The binder covered a surface of Ribonuclease VapC, from an Actinomycetota bacterium, made up of two helical stretches and the loops and strands that follow them. A hydrophobic patch lay at its center, bordered by arginines and aspartates.

Target sequence: MCRDEGAHGGPGRQGVSVGYVESSALVKLAINEPEAPSLRQAIRSHDQLATSELAFLEVGRAARRDDGDDGLARTRAVMLPFVPVTIDRRILEAAVGIDPTTLRSLDAIHVATALGLQMPDLVFYSYDQRTISAAEANGLTVASPGA

Starting sequence of the 88-residue minibinder: MRRLVLVREELFPFSIEDEKALRIFREGVELFVDLVATDYEAEERYEDGDLVLTIRLTRPSGRELVLVFVFSGDRLRVRIYEVEDEEE

Backbone model:
Amino acid sequence: MCRDEGAHGGPGRQGVSVGYVESSALVKLAINEPEAPSLRQAIRSHDQLATSELAFLEVGRAARRDDGDDGLARTRAVMLPFVPVTIDRRILEAAVGIDPTTLRSLDAIHVATALGLQMPDLVFYSYDQRTISAAEANGLTVASPGA
Amino acid sequence: MRRLVLVREELFPFSIEDEKALRIFREGVELFVDLVATDYEAEERYEDGDLVLTIRLTRPSGRELVLVFVFSGDRLRVRIYEVEDEEE
């Protein structure tokens, strides 16, 4: 069943690149804020895109506030590329431990979710400064394209 | 022999009679395809009164996906398949 990678330099499993995009960044795409073009360009390079299942709630509410039911429809389409990682007990336990303790619980869930993917080349996309700082302090590589 | 392996399925409230919402969704799908695909083809057809949009796309890694959107009544079903080769 295994695909033969050969010596041709095809994509290897060791090089899987994941872009984790948390809600402050997804909102840029859903309501087409000025950073959206730069963000889209940056995340094109990843083999997989992920977020928390929580993100639908956060982004959907923001987009609905911005443009009503049309905003919600846009959110559904925009989030299709992103695998929504389920919030289970393991992630909740990890989120409790994310420093600093002043980080909001929802932001801690995003950081814990990204760390739990255990992908060394993962890039964490956020535009919220407290989340950025926490992600960096926990060893994540962070990007905020166009900021 | 190529086979389709269902990897994700979503069901949304959605009415195709809402022309504005349909346009917005199509624009979002175009952005999704533009984000994830190096090449794609799309087709639309009606099956038993349902609008069916099928998108076959190739990822930068060379992997292929097939997305099937079925607009039925006041609902949209989205199925995402990976394409796997089985040598016979």

The binder's first helix lay across this surface, from target D70 past L80 and P81 to R40 and R44, and its strands supplied further contacts. All structures and binding outcomes were computed from models of the complex, and none was measured. Each mutant was made from, and compared with, the best design so far, called the parent.

## F32V and A37G

Binder F32, in the first helix, rested against target L80 and P81, while loop residue A37 grazed target R44. With F32V and A37G together, predicted engagement with the target remained about steady, and the parent was kept. V32 still reached L80 and P81, suggesting that an aromatic ring was not essential here.

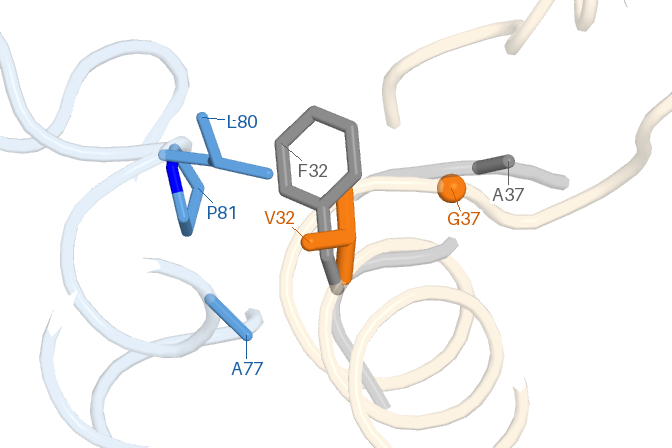
F32V and A37G are shown with target A77, L80 and P81, with old side chains in gray, new ones in orange and target residues in blue. These views use one predicted model apiece and draw its polar contacts as dashes; only those that persist from model to model count as bonds in the text.

## L35N

Binder L35, in the same helix, lay against target R40, I43 and P81. For the L35N mutant, predicted affinity declined. The binder could not be placed reliably, so new contacts were unknown. A polar amide probably suited this largely nonpolar site poorly.

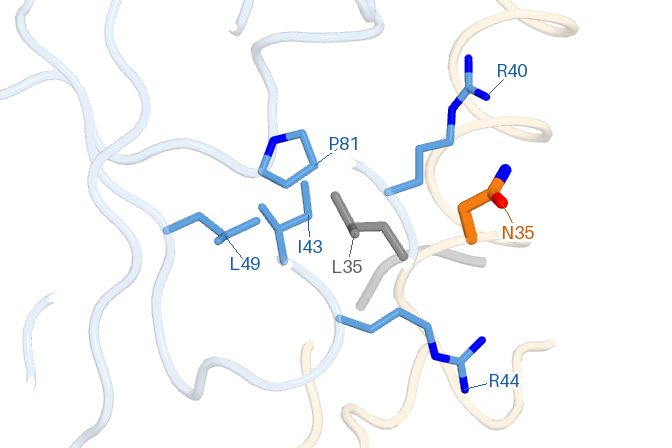
L35N is shown with target R40, I43, R44, L49 and P81.

## F32P and R63V

F32P replaced the binder's helical contact with target L80 and P81, and R63V changed a fourth-strand residue that had no consistent target partner. The mutant showed far poorer predicted binding and gave no dependable pose. Proline lacks a backbone amide hydrogen and may have disrupted the helix, although its effect was not separated from that of R63V.

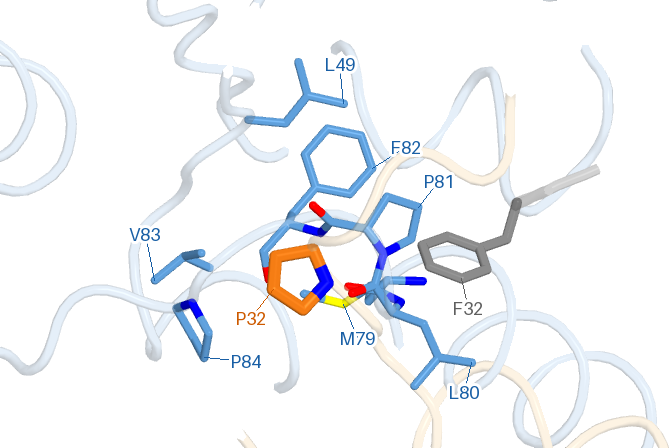
F32P, laid onto the parent's pose, is shown with target L49 and M79 through P84.

## F25Y and L35M

On the binder's helix, F25 touched target A77 and L80, and L35 touched target R40, I43 and P81. Modelled in complex with the target, the F25Y and L35M mutant was seemingly a stronger binder, and it became the parent. Y25 lay against target R76 and A77, while M35 kept leucine's partners and added a backbone hydrogen bond to target R44. Tyrosine's polar tip may suit the arginine border, and flexible methionine may settle more easily, but neither mutation was tested alone.

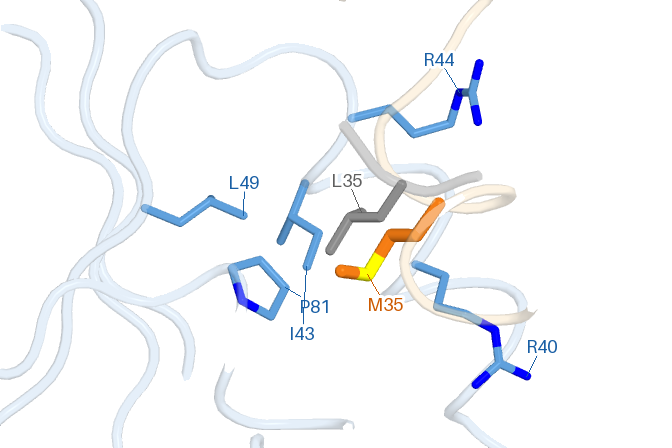
L35M is shown with target R40, I43, R44, L49 and P81.

## Y25R

Y25R removed the binder ring that lay against target R76 and A77. The mutant's predicted affinity decreased. R25 found no lasting contact, and the binder shifted, parting its I24 from target R74 and its F69 from target L80. A positive charge near target R76 was probably a poor substitute for aromatic packing.

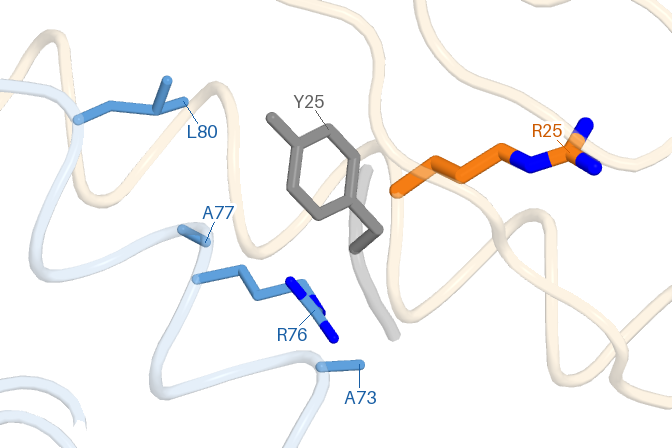
Y25R is shown with target A73, R76, A77 and L80.

## R8I and A37D

Binder R8, on the first strand, hydrogen-bonded to the backbone of target L80 and F82, and A37 made a backbone hydrogen bond to target R44. With R8I and A37D, predicted engagement faded sharply, leaving no trustworthy pose. Isoleucine's side chain cannot donate hydrogen bonds, and aspartate may have disturbed the loop, so either could have been responsible.

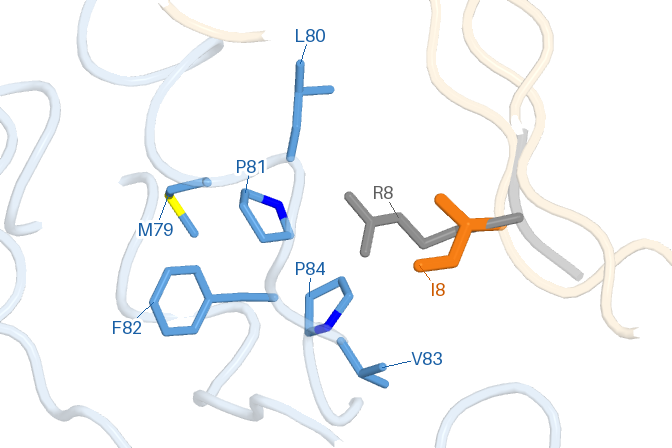
R8I is shown with target M79 through P84.

## F12L

Binder F12, also on the first strand, leaned on target R76. For the F12L mutant, computed affinity declined. L12 only brushed R76, and binder Y25 lost its contact with that residue too. A flat ring probably supported the long arginine side chain better than leucine could.

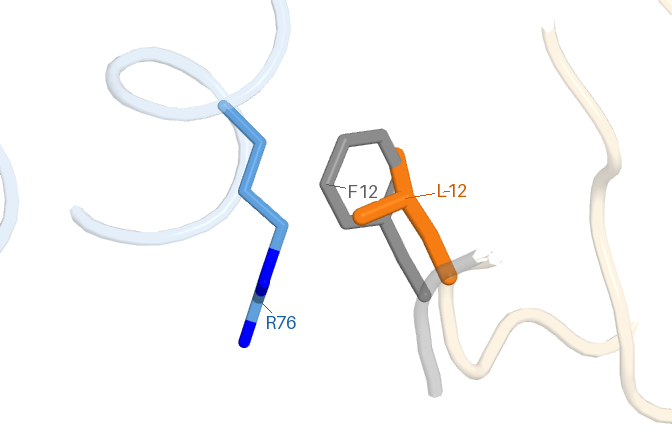
F12L is shown with target R76.

## M35L and T54V

M35L restored leucine where binder methionine met target R40, I43, R44 and P81, and T54V altered a third-strand residue with no regular target contact. The mutant showed essentially unchanged predicted binding, and neither mutation was kept. In a shifted pose, L35 also reached target L49 and F82 but lacked the backbone bond to R44. Either hydrophobic side chain appeared workable here.

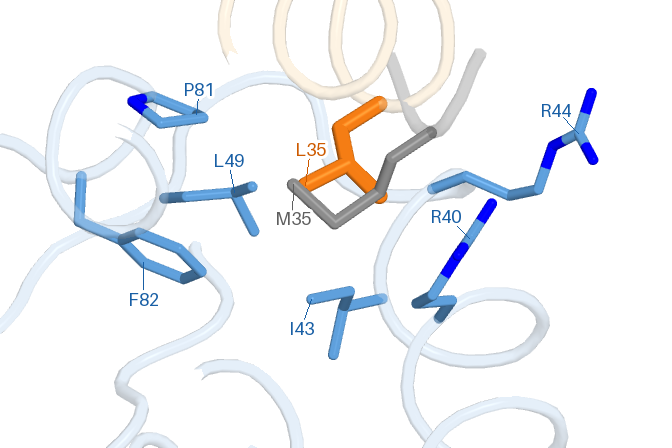
M35L is shown with target R40, I43, R44, L49, P81 and F82.

## F32L and A37Q

Binder F32 covered target L80 and P81, and A37 formed its backbone bond to target R44. Once modelled, the F32L and A37Q mutant appeared to be a weaker binder, and its placement was uncertain. Because valine had been tolerated at position 32 alongside G37, glutamine was a plausible cause, although leucine's different shape could also have mattered.

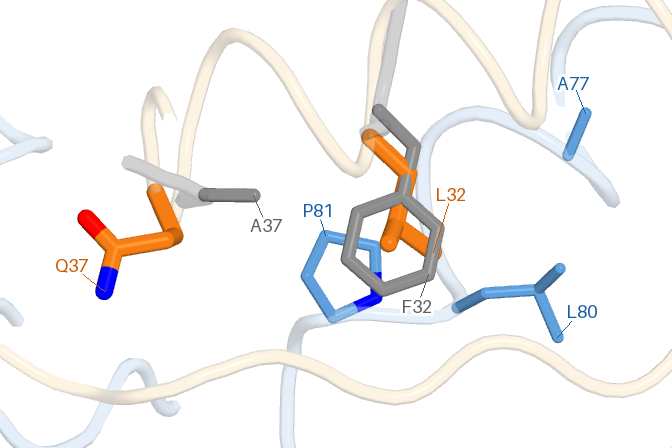
F32L and A37Q are shown with target A77, L80 and P81.

## A37W

A37W alone enlarged the binder loop residue that bonded to target R44. Predicted affinity decreased, and no reliable arrangement emerged. A backbone bond needs no large side chain, and the results with glycine, aspartate, glutamine and tryptophan were all consistent with limited room at this position.

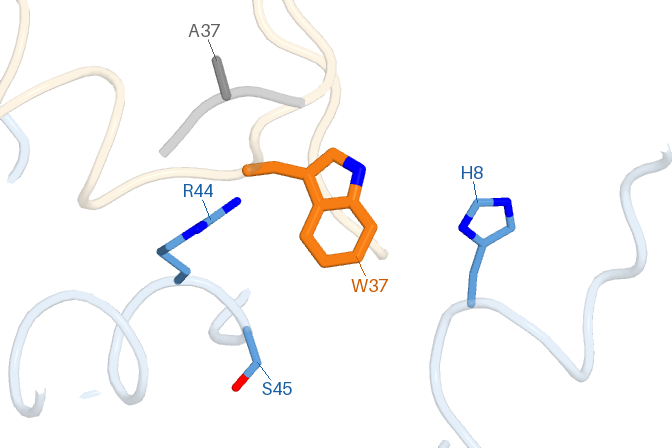
A37W is shown with target H8, R44 and S45.

## G28N and R59V

Binder G28, in the helix, lightly touched target A77, and third-strand R59 hydrogen-bonded to the backbone of target H46. With G28N and R59V, engagement was predicted to fade. N28 pressed against target R74 and A77, V59 merely grazed target D47, and binder Y25 left target R76. Crowding under the helix, the lost hydrogen bond or both may have outweighed the added contacts.

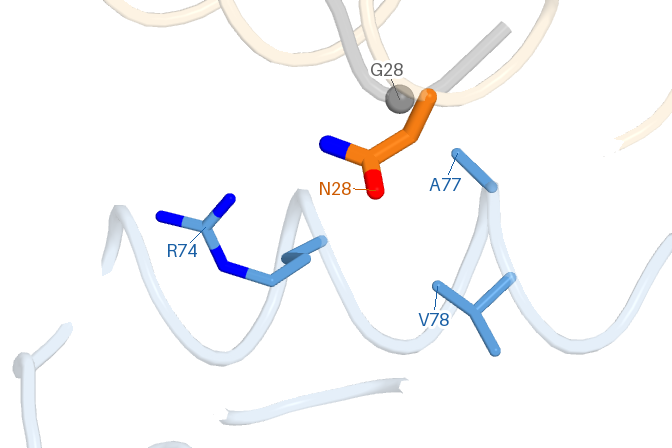
G28N is shown with target R74, A77 and V78.

## S61T

Binder loop residue S61 made marginal contact with target D47. For the S61T mutant, predicted affinity held about steady, and the parent was retained. T61 sat more closely against D47, but an extra methyl group apparently offered little beside a charged residue.

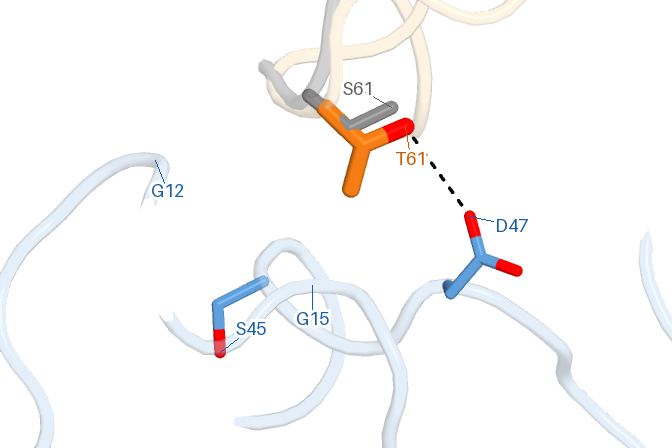
S61T is shown with target G12, G15, S45 and D47.

## V36L

Binder V36, at the end of the helix, skimmed target R44 and P81. The V36L mutant showed poorer predicted binding. L36 nevertheless packed against target L49 and P81, and binder F12 and L31 gained contacts with target L80 and R40, respectively. These contacts did not explain the decline.

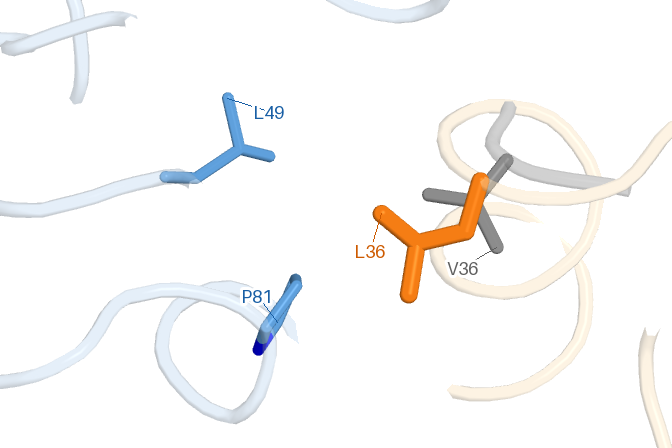
V36L is shown with target L49 and P81.

## I24S

Binder I24, in the helix, lay against target D70, A73 and R74. In the modelled complex, the I24S mutant was seemingly a much stronger binder, and it became the parent. S24 touched only D70, while binder L31 gained target V78 and binder D34 formed a salt bridge with target R40. A small polar residue may have suited the charged border and let the helix seat better, even though binder D18 came near the like-charged target D70.

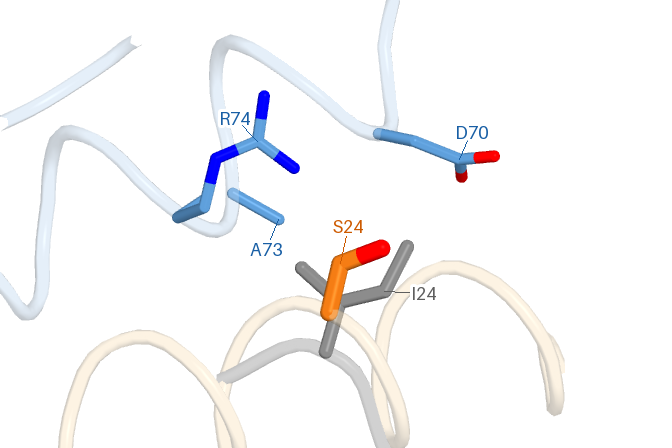
I24S is shown with target D70, A73 and R74.

## G28A

G28A added a methyl group where binder glycine lay just within reach of target R74, A77 and V78. Predicted affinity decreased greatly. A28 met R74, but binder S24, Y25 and L31 lost target D70, R76 and V78, respectively. Even this small side chain probably wedged the two helices apart.

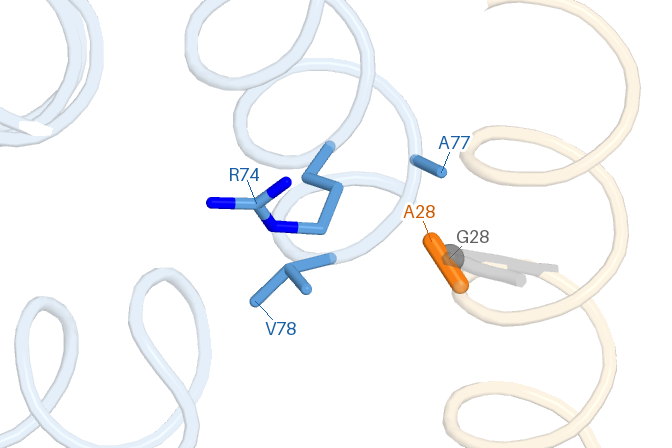
G28A is shown with target R74, A77 and V78.

## L67Y

Binder L67, on the fourth strand, had no persistent contact with the target. With L67Y, predicted engagement intensified, and the mutation was carried forward. Y67 only brushed target L80 and P81, but binder E27 gained a salt bridge to target R74, F32 reached target V78, and S61 hydrogen-bonded to target D47. Binder D18 no longer sat close to target D70, although the bridge from binder D34 to target R40 was lost. The larger ring may have helped indirectly by adjusting the surrounding fit.

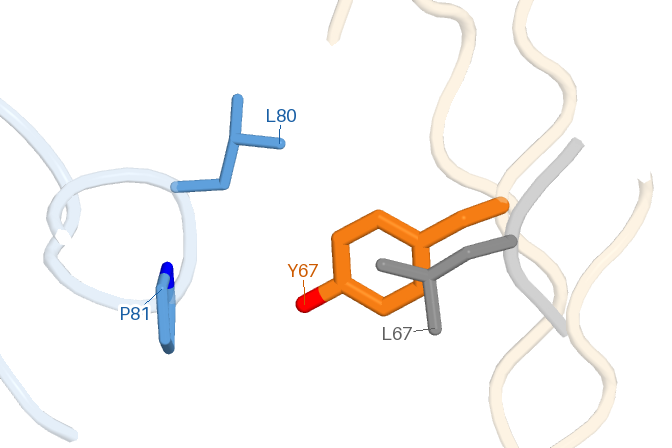
L67Y is shown with target L80 and P81.

## R8K

Binder R8 now hydrogen-bonded to the backbone of target L80 and rested on target P84. For the R8K mutant, computed affinity declined. K8 lost the bond and scarcely reached P84. Since the charge was preserved, arginine's reach and flat hydrogen-bonding head were probably what mattered.

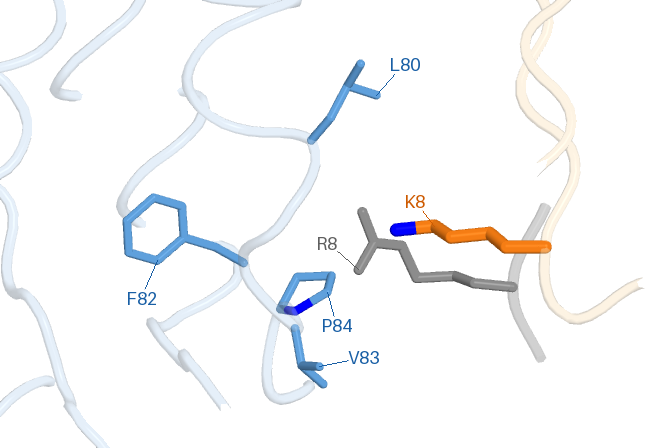
R8K is shown with target L80, F82, V83 and P84.

## G28V and P60S

Binder G28 lightly contacted target R74, A77 and V78, and loop residue P60 grazed target R44. The G28V and P60S mutant showed far poorer predicted binding. V28 met A77 and S60 hydrogen-bonded to the backbone of target S45, but binder S24 lost target D70 and Y25 lost target R76 and A77. The resemblance to G28A suggested crowding, though a contribution from P60S could not be excluded.

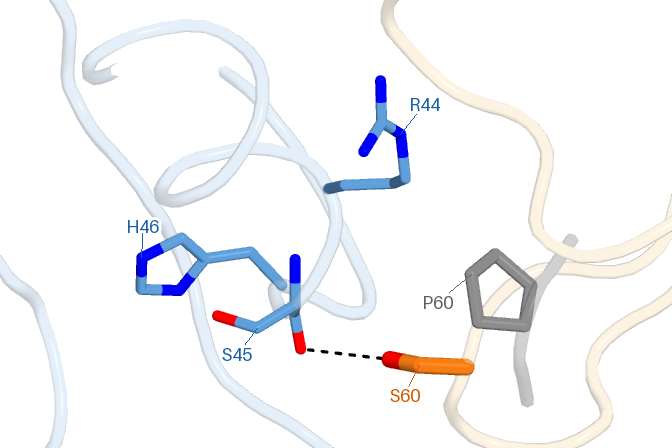
P60S is shown with target R44, S45 and H46.

## The final design and the target's preferences

The best design combined I24S, F25Y, L35M and L67Y. It was predicted to bind far better than the starting design, and its interface was modelled with confidence.

Final sequence: MRRLVLVREELFPFSIEDEKALRSYREGVELFVDMVATDYEAEERYEDGDLVLTIRLTRPSGRELVYVFVFSGDRLRVRIYEVEDEEE

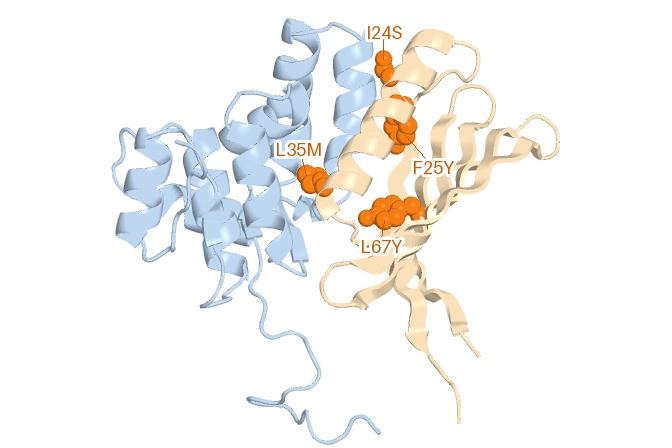
The whole final complex is shown with the target in pale blue, the binder in pale orange and side chains that differ from the start as orange spheres.

The predictions favored a closely seated helix with nonpolar side chains over the target's hydrophobic patch. Binder F32 covered target V78, L80 and P81, supported by binder L31, V36, F69 and V78, with Y67 a helpful addition at the edge. Binder M35 met target L29, R40, I43 and F82, and leucine also appeared acceptable at this position. Facing the target helix that carries D70 and R74, small residues were preferred: serine over isoleucine at binder position 24, and glycine at 28.

At the border, the models favored aromatic rings at binder positions 12 and 25 against target R76, arginine at 8 to reach the backbone of target L80, and a small residue at 37 beside target R44. Binder K20, E27 and R63 formed salt bridges with target D70, R74 and D47, and binder R59 bonded to the backbone of target H46, although none of these was tested alone.

The predictions argued against any side chain at binder position 28, asparagine at 35, arginine at 25, lysine at 8, leucine at 12, added bulk at 36 or 37, and probably proline at 32. Added contact at one position did not reliably improve predicted binding, and the fit of the whole helix appeared to matter more.